Mutating a minibinder against a MafI family immunity protein

The target is a MafI family immunity protein from Xanthomonas.

Target sequence: MSEVNKTFAKVIANFCNFLEFSDAKVVDQDAAVQMMEQLAFELQELPDIERVLLCSDLVSESLNYEGEVADFVKNLPSSLGLNE

Starting binder sequence: NKITRLPESAAKKGLVGLQAEAFKIAVDYLRSERARTGRSPTYDEALAVIREILSDPLLAMFTDRQLDRLTRRIANRV

Here is the predicted structure of the unmutated complex.
Amino acid sequence: MSEVNKTFAKVIANFCNFLEFSDAKVVDQDAAVQMMEQLAFELQELPDIERVLLCSDLVSESLNYEGEVADFVKNLPSSLGLNE
Amino acid sequence: NKITRLPESAAKKGLVGLQAEAFKIAVDYLRSERARTGRSPTYDEALAVIREILSDPLLAMFTDRQLDRLTRRIANRV
């Protein structure tokens, strides 16, 4: 696994967790959803090999979280429409 | 007005894509209903519309928290 890919997975998980779990008083919910949509669009354009590696690294990264947050990170490949 | 139902193949979009499509369809429909009736939708009415747009397999991709958030976002936008 590339060190770069693991770092990208960590960054993506952290930012997605912020957008998903922040209180509406902290992050406007429509804005958070729009950012998630933009992220999904960009990641869906990855070449297949890189997309598969990122999805694997996201699942591995989920092990660094607990409860609902871990479940959300583990499901990011599906939630972002990256599974083909 | 008829509520557009998403095909099961829409699951490929993932939760993020599905909530974006459902939001757009539901807001458009409920704004049309508000214009016709003069009444804003309740939470339960917005949820009922979501259930018409999303089949059971698509709904299963949402947690209760995510479905509640989508419902509230739609109701507030209308």

All structures and binding effects described here are computed predictions, and none has been measured.

What happens when the starting binder, which serves as the template until a variant improves on it, takes the mutation K13E? K13, in helix 1, only grazes the target's Q44, S79, L80 and G81. Predicted affinity stays about the same, so the template keeps K13. The glutamate still brushes target S79, L80 and G81, and its tolerance suggests that charge matters little at this edge of the interface.

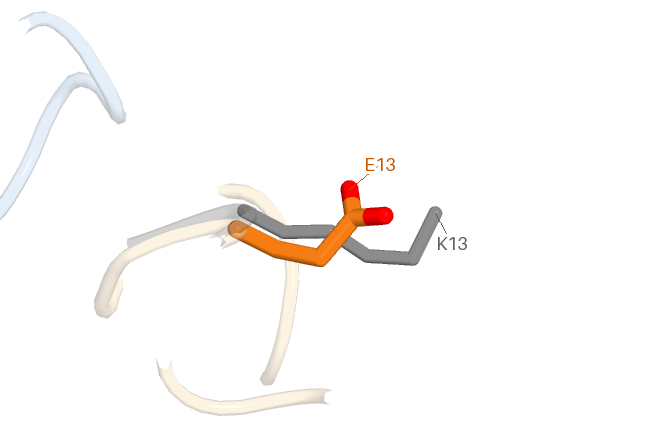
K13E is shown with the old side chain in gray and the new one in orange; target residues, blue in the close-ups, are too distant to be drawn here. These views use one predicted model apiece and draw its polar contacts as dashes; the text goes by what most predictions agree on, which may be fewer bonds.

How does Q19Y fare? The binder's Q19, in helix 2, rests against target V33. Predicted affinity falls sharply, and the mutation is dropped. The tyrosine still meets V33, while binder R69 gains a hydrogen bond to the target's E20 backbone and binder R73 packs against target D30. These contacts do not explain the loss, though the bulky ring may be hard to accommodate.

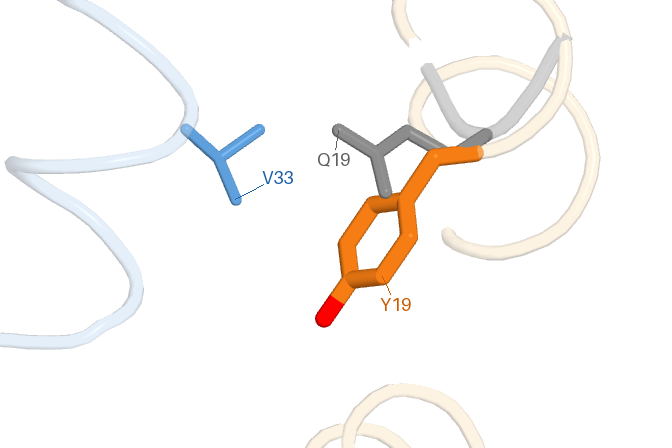
Q19Y is shown beside target V33.

What does A20P do? The small A20 in the binder's helix 2 lies against target E37. There is a large fall in predicted affinity, so alanine stays. Proline keeps the E37 contact, but binder Q19 leaves target V33, while binder V16 and Q66 gain packing with target L80 and E20, respectively. Proline lacks the backbone NH used in helical hydrogen bonds, so it probably distorts this helix.

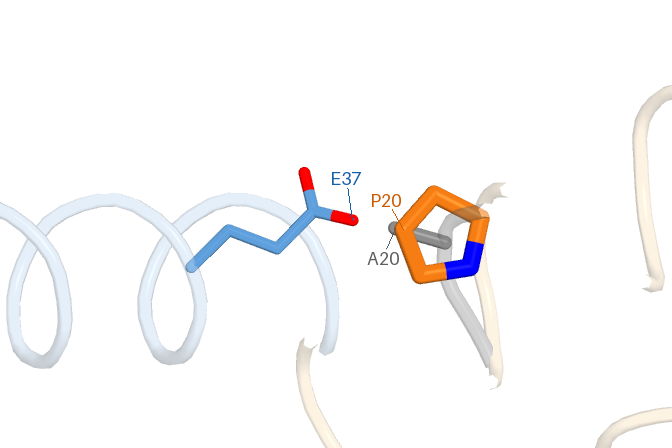
A20P is shown with target E37.

Does V16M change the picture? V16, also in helix 2, nestles against the target's M36, E37 and S79, and its backbone hydrogen-bonds to that of S79. Predicted affinity is essentially unchanged, and the template retains valine. Methionine preserves the backbone bond and contacts target M36, E37 and A40, while binder R69 picks up target V33. The site seems to have room for a longer hydrophobic side chain without rewarding it.

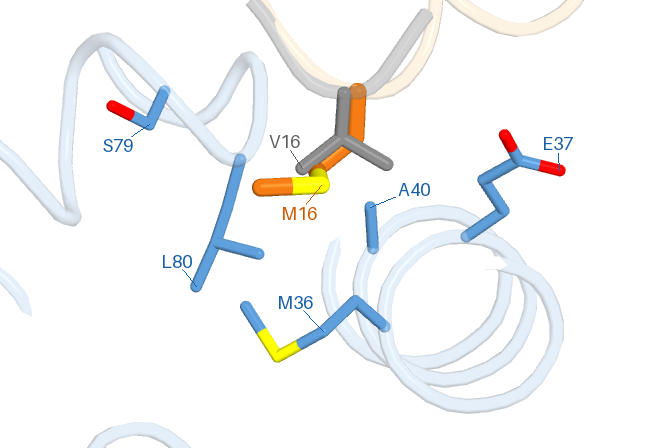
V16M is shown among target M36, E37, A40, S79 and L80.

What follows from R65K? R65, in the binder's helix 5, forms salt bridges with target E20 and E68, hydrogen-bonds to the E20 backbone, and packs against both glutamates and target F21. Predicted affinity falls, and the variant is set aside. Lysine makes no lasting contact with the target. Positive charge alone appears insufficient, perhaps because arginine's longer reach and flat guanidinium group let it engage several partners at once.

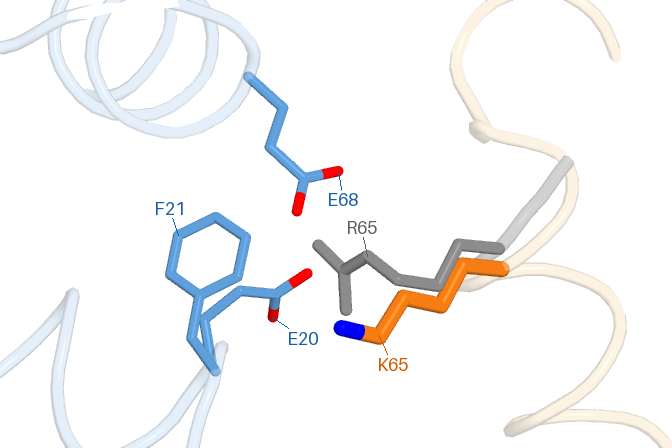
R65K is shown with target E20, F21 and E68.

What about R65Q, which puts a neutral amide in place of the arginine bridging target E20 and E68? Predicted affinity falls steeply, and R65 remains. The variant cannot be placed on the target with confidence, so its contacts are unknown. A shorter, uncharged side chain would presumably be unable to link the two glutamates.

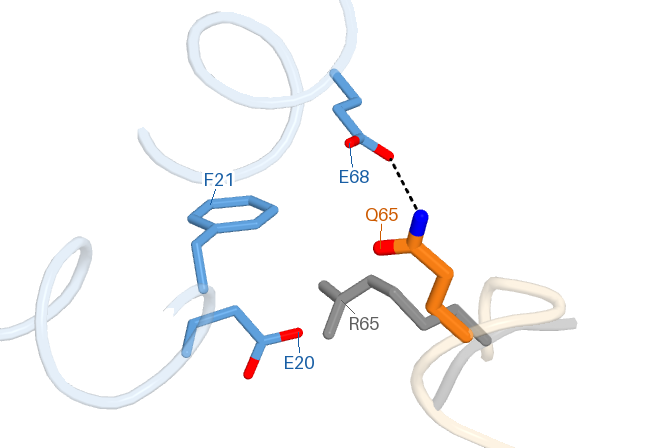
R65Q is shown with target E20, F21 and E68.

How does R65L compare with the template? Besides its salt bridges, the arginine lies against target F21, a hydrophobic residue. Here too predicted affinity falls a long way, and the mutation is discarded. Leucine finds no stable partner, although binder R69 gains a hydrogen bond to the backbone of target E20. Hydrophobicity apparently cannot replace the arginine's polar network.

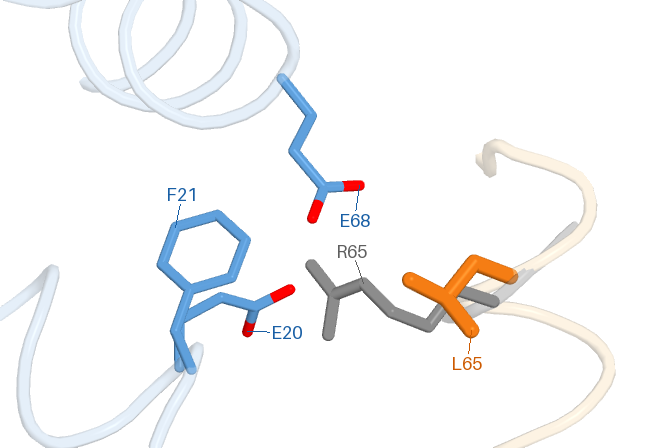
R65L is shown near target E20, F21 and E68.

What is the effect of R39K? R39 sits in a binder loop and has no persistent contact with the target. Predicted affinity holds roughly level, and the template is unchanged. Lysine likewise stays out of the interface, which is probably why this exchange of positive side chains makes so little difference.

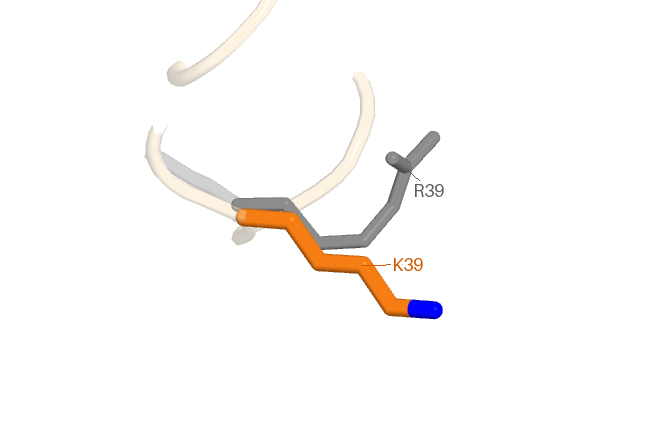
R39K is shown with no target residue near enough to draw.

What comes of Q66H? The binder's Q66, in helix 5, makes a hydrogen bond to target E20. Predicted affinity falls markedly, so glutamine is kept. Histidine also bonds to E20 and packs against it; binder R69 gains a bond to the E20 backbone, and binder R73 loses touch with target Q29. These modest shifts do not readily account for so large a fall.

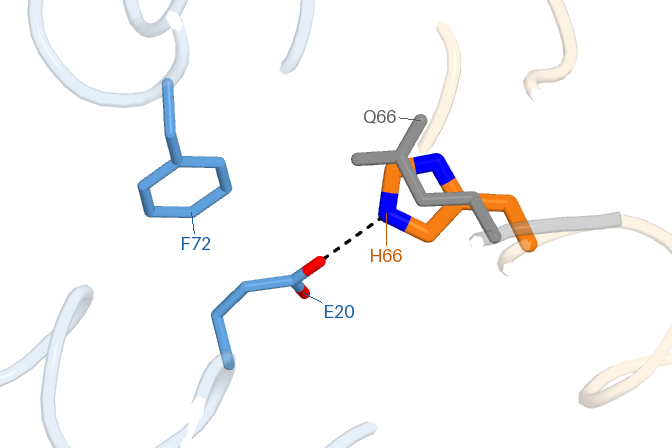
Q66H is shown with target E20 and F72.

How does the binder respond to R73E? R73, further along helix 5, lies across target Q29 and V33 and forms a salt bridge with target D30. The result is a steep fall in predicted affinity, and the mutation goes no further. Glutamate still touches Q29 but places a negative charge near D30, and binder Q19 loses its contact with V33. Turning attraction into repulsion is the likely cause.

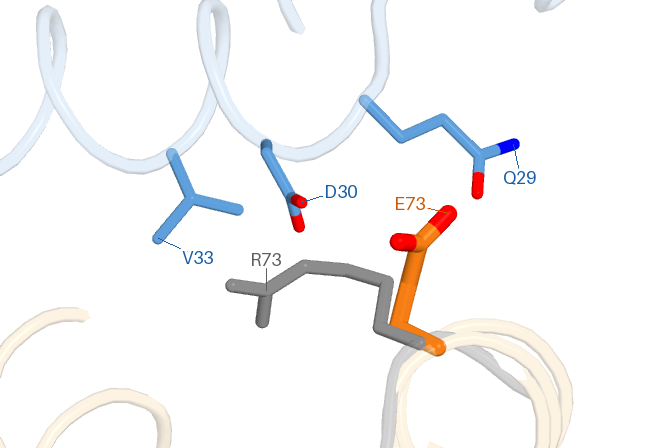
R73E is shown with target Q29, D30 and V33.

Does R69K make a difference? R69, in helix 5, pairs its charge with target E20 and leans on target Q29. Predicted affinity falls, leaving arginine in the template. Lysine retains both the salt bridge and the packing, so the contacts offer no clear explanation. Arginine may simply give better hydrogen-bond geometry with the carboxylate.

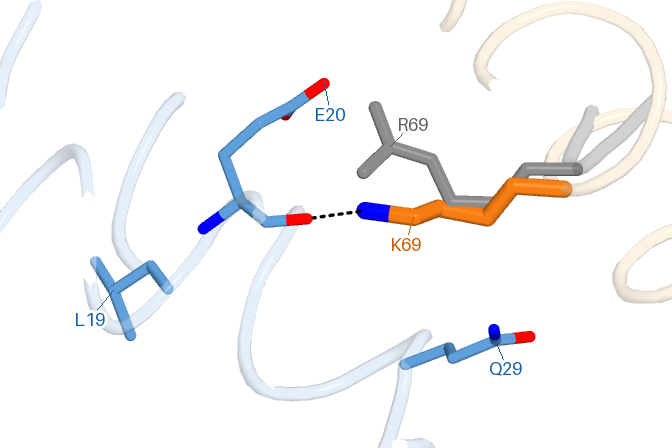
R69K is shown with target L19, E20 and Q29.

And R69F, which sets an aromatic ring where arginine meets target E20 and Q29? Predicted affinity falls heavily, and the variant is not kept. No reliable bound arrangement emerges for it. Phenylalanine cannot form a salt bridge, and its nonpolar ring is probably a poor match for these polar neighbors.

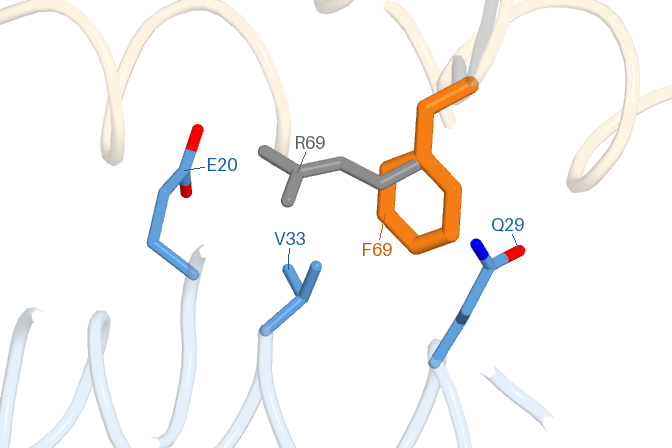
The R69F variant is laid onto the template's pose, with target E20, Q29 and V33.

What does F23W bring? F23, in the binder's helix 2, makes only glancing contact with target D30. Predicted affinity falls, so phenylalanine stays. Tryptophan also just skims D30, but the salt bridge between binder R77 and that aspartate disappears. The larger ring may act indirectly by disturbing this nearby charge pair.

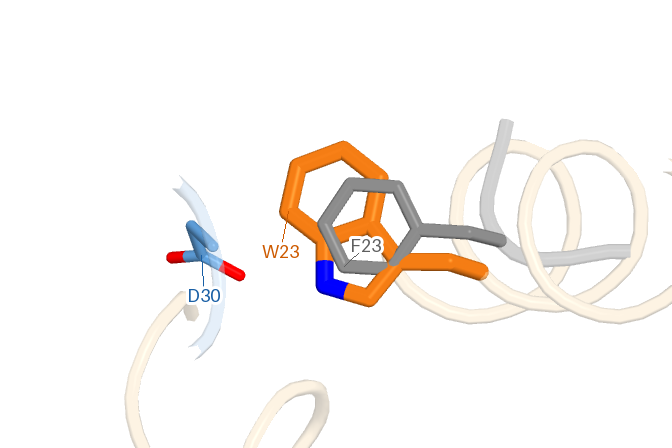
F23W is shown beside target D30.

How does V16G turn out? It removes the valine side chain that sits against target M36, E37 and S79. Predicted affinity falls far below the template's, and V16 is retained. The variant's position on the target is too uncertain to assign contacts. Glycine offers no side chain for packing and tends to loosen helices, and either could contribute.

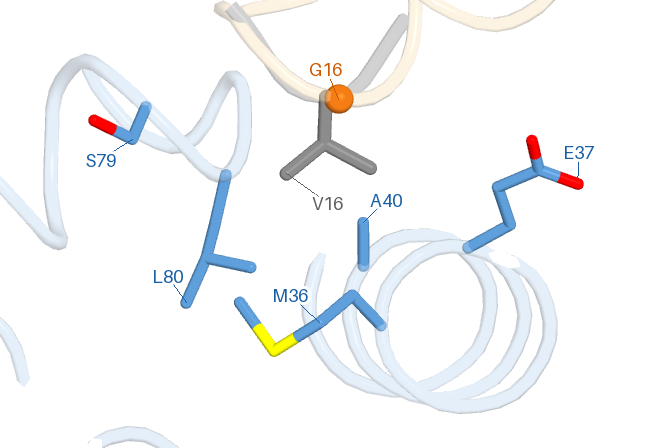
The V16G variant is overlaid on the template's pose, with target M36, E37, A40, S79 and L80.

What happens with R73N? The arginine being replaced contacts target Q29 and V33 and pairs with target D30. Predicted affinity falls sharply, and the template stands. Asparagine touches Q29 and D30 but has neither the salt bridge nor the V33 contact. Together with R73E, this suggests that avoiding repulsion is not enough, and that the position needs a long, positive side chain.

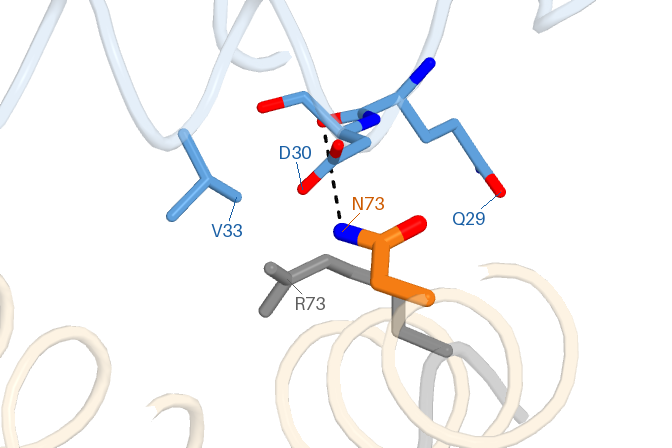
R73N is shown near target Q29, D30 and V33.

Where does V16T lead? It swaps a methyl for a hydroxyl on the valine that meets target M36, E37 and S79. Predicted affinity falls, and the mutation is left behind. Threonine packs against target M36, E37 and A40, keeps the backbone bond to S79, and adds a hydrogen bond to the S79 backbone. That addition may not repay the cost of burying a polar group, which fits the tolerance for nonpolar methionine.

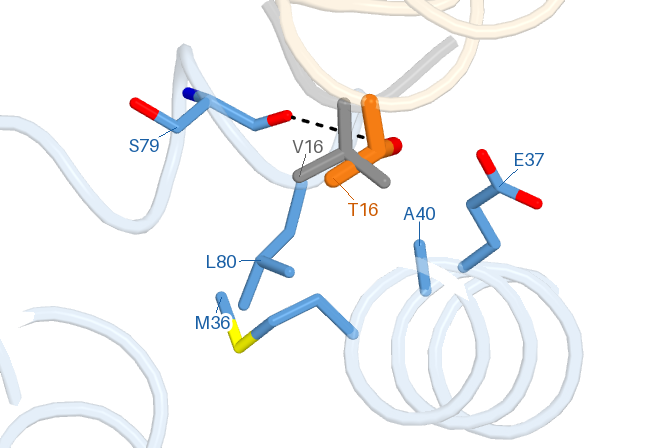
V16T is shown among target M36, E37, A40, S79 and L80.

What is the result of L15Q? The binder's L15, in helix 2, rests on target S79, and their backbones share a hydrogen bond. Predicted affinity rises, and this variant becomes the template. Glutamine makes the same contacts, so they do not explain the gain. One possibility is that a polar amide suits a partly exposed spot beside serine better than leucine does.

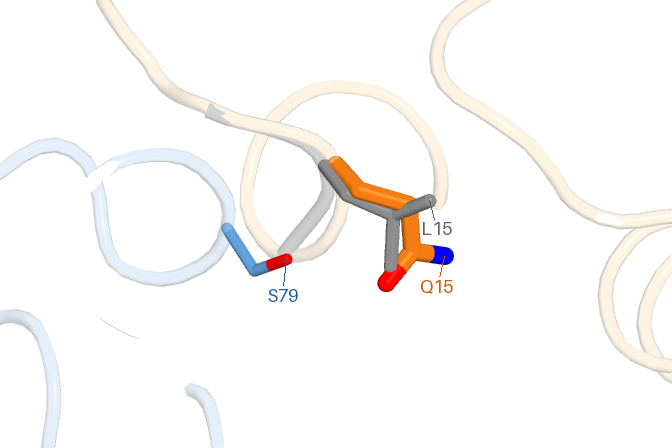
L15Q is shown with target S79.

How does R65E fare on the template carrying Q15? Here R65 forms salt bridges with target E20 and E68, bonds to the E20 backbone, and packs against target E20 and F21. Predicted affinity falls greatly, so arginine is kept. The new glutamate loses these interactions and sits close to the negative E68. Repulsion probably compounds the loss of the arginine's network.

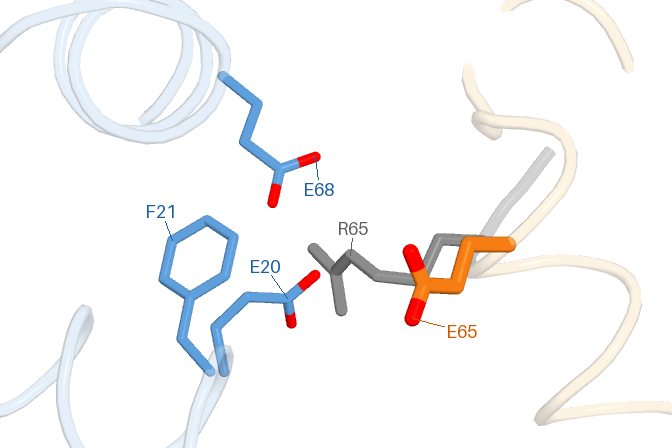
R65E is shown with target E20, F21 and E68.

What does K13Y do? In the current template, K13 of helix 1 lightly brushes target S79, L80 and G81. Predicted affinity rises, and Y13 joins Q15 in the template. Tyrosine grazes the same residues and also target Q44. Its broad ring may cover this edge of the site better than lysine or glutamate, but such faint contacts leave the reason uncertain.

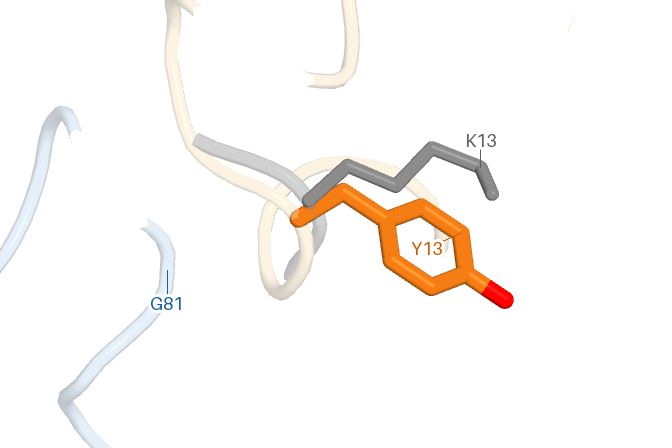
K13Y is shown beside target G81.

The best design overall carries K13Y and L15Q, and its predicted affinity is higher than the starting binder's. Its interface is modelled with confidence, retains the original salt bridges, and includes a hydrogen bond from binder Q19 to target E37.

Final binder sequence: NKITRLPESAAKYGQVGLQAEAFKIAVDYLRSERARTGRSPTYDEALAVIREILSDPLLAMFTDRQLDRLTRRIANRV

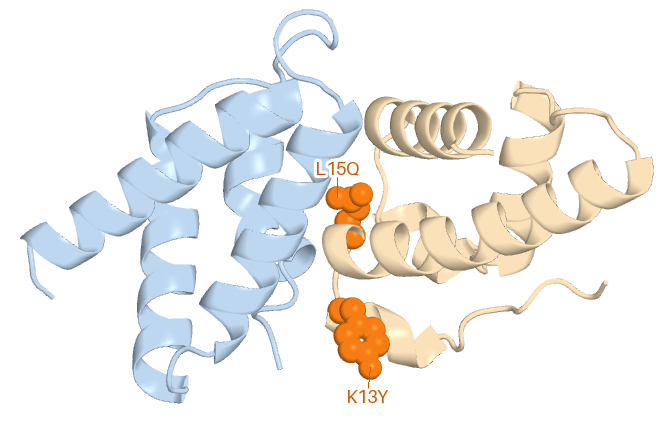
The whole final complex is shown with the target in pale blue, the binder in pale orange, and the side chains that differ from the start as orange spheres.

What, then, does this target want from a binder? The predictions favor arginines along binder helix 5, facing the target's acidic residues: R65 bridging target E20 and E68, R69 pairing with target E20, and R73 and R77 pairing with target D30. Even lysine lowers predicted affinity at positions 65 and 69. R77 is never mutated, so its role is inferred from its contact and from F23W. On binder helix 2, the predictions favor a nonpolar side chain at position 16, valine or methionine, against target M36 and E37, with the backbone at positions 15 and 16 bonded to target S79. The predicted gains come near that serine, from glutamine at binder position 15 and tyrosine at 13.

The predictions also favor leaving the binder's Q19, A20, F23 and Q66 in place, although each is compared with only one alternative. They argue against neutral or acidic replacements for R65, R69 and R73, glycine or threonine at 16, proline at 20, and the bulkier ring side chains tried at 19, 23 and 66.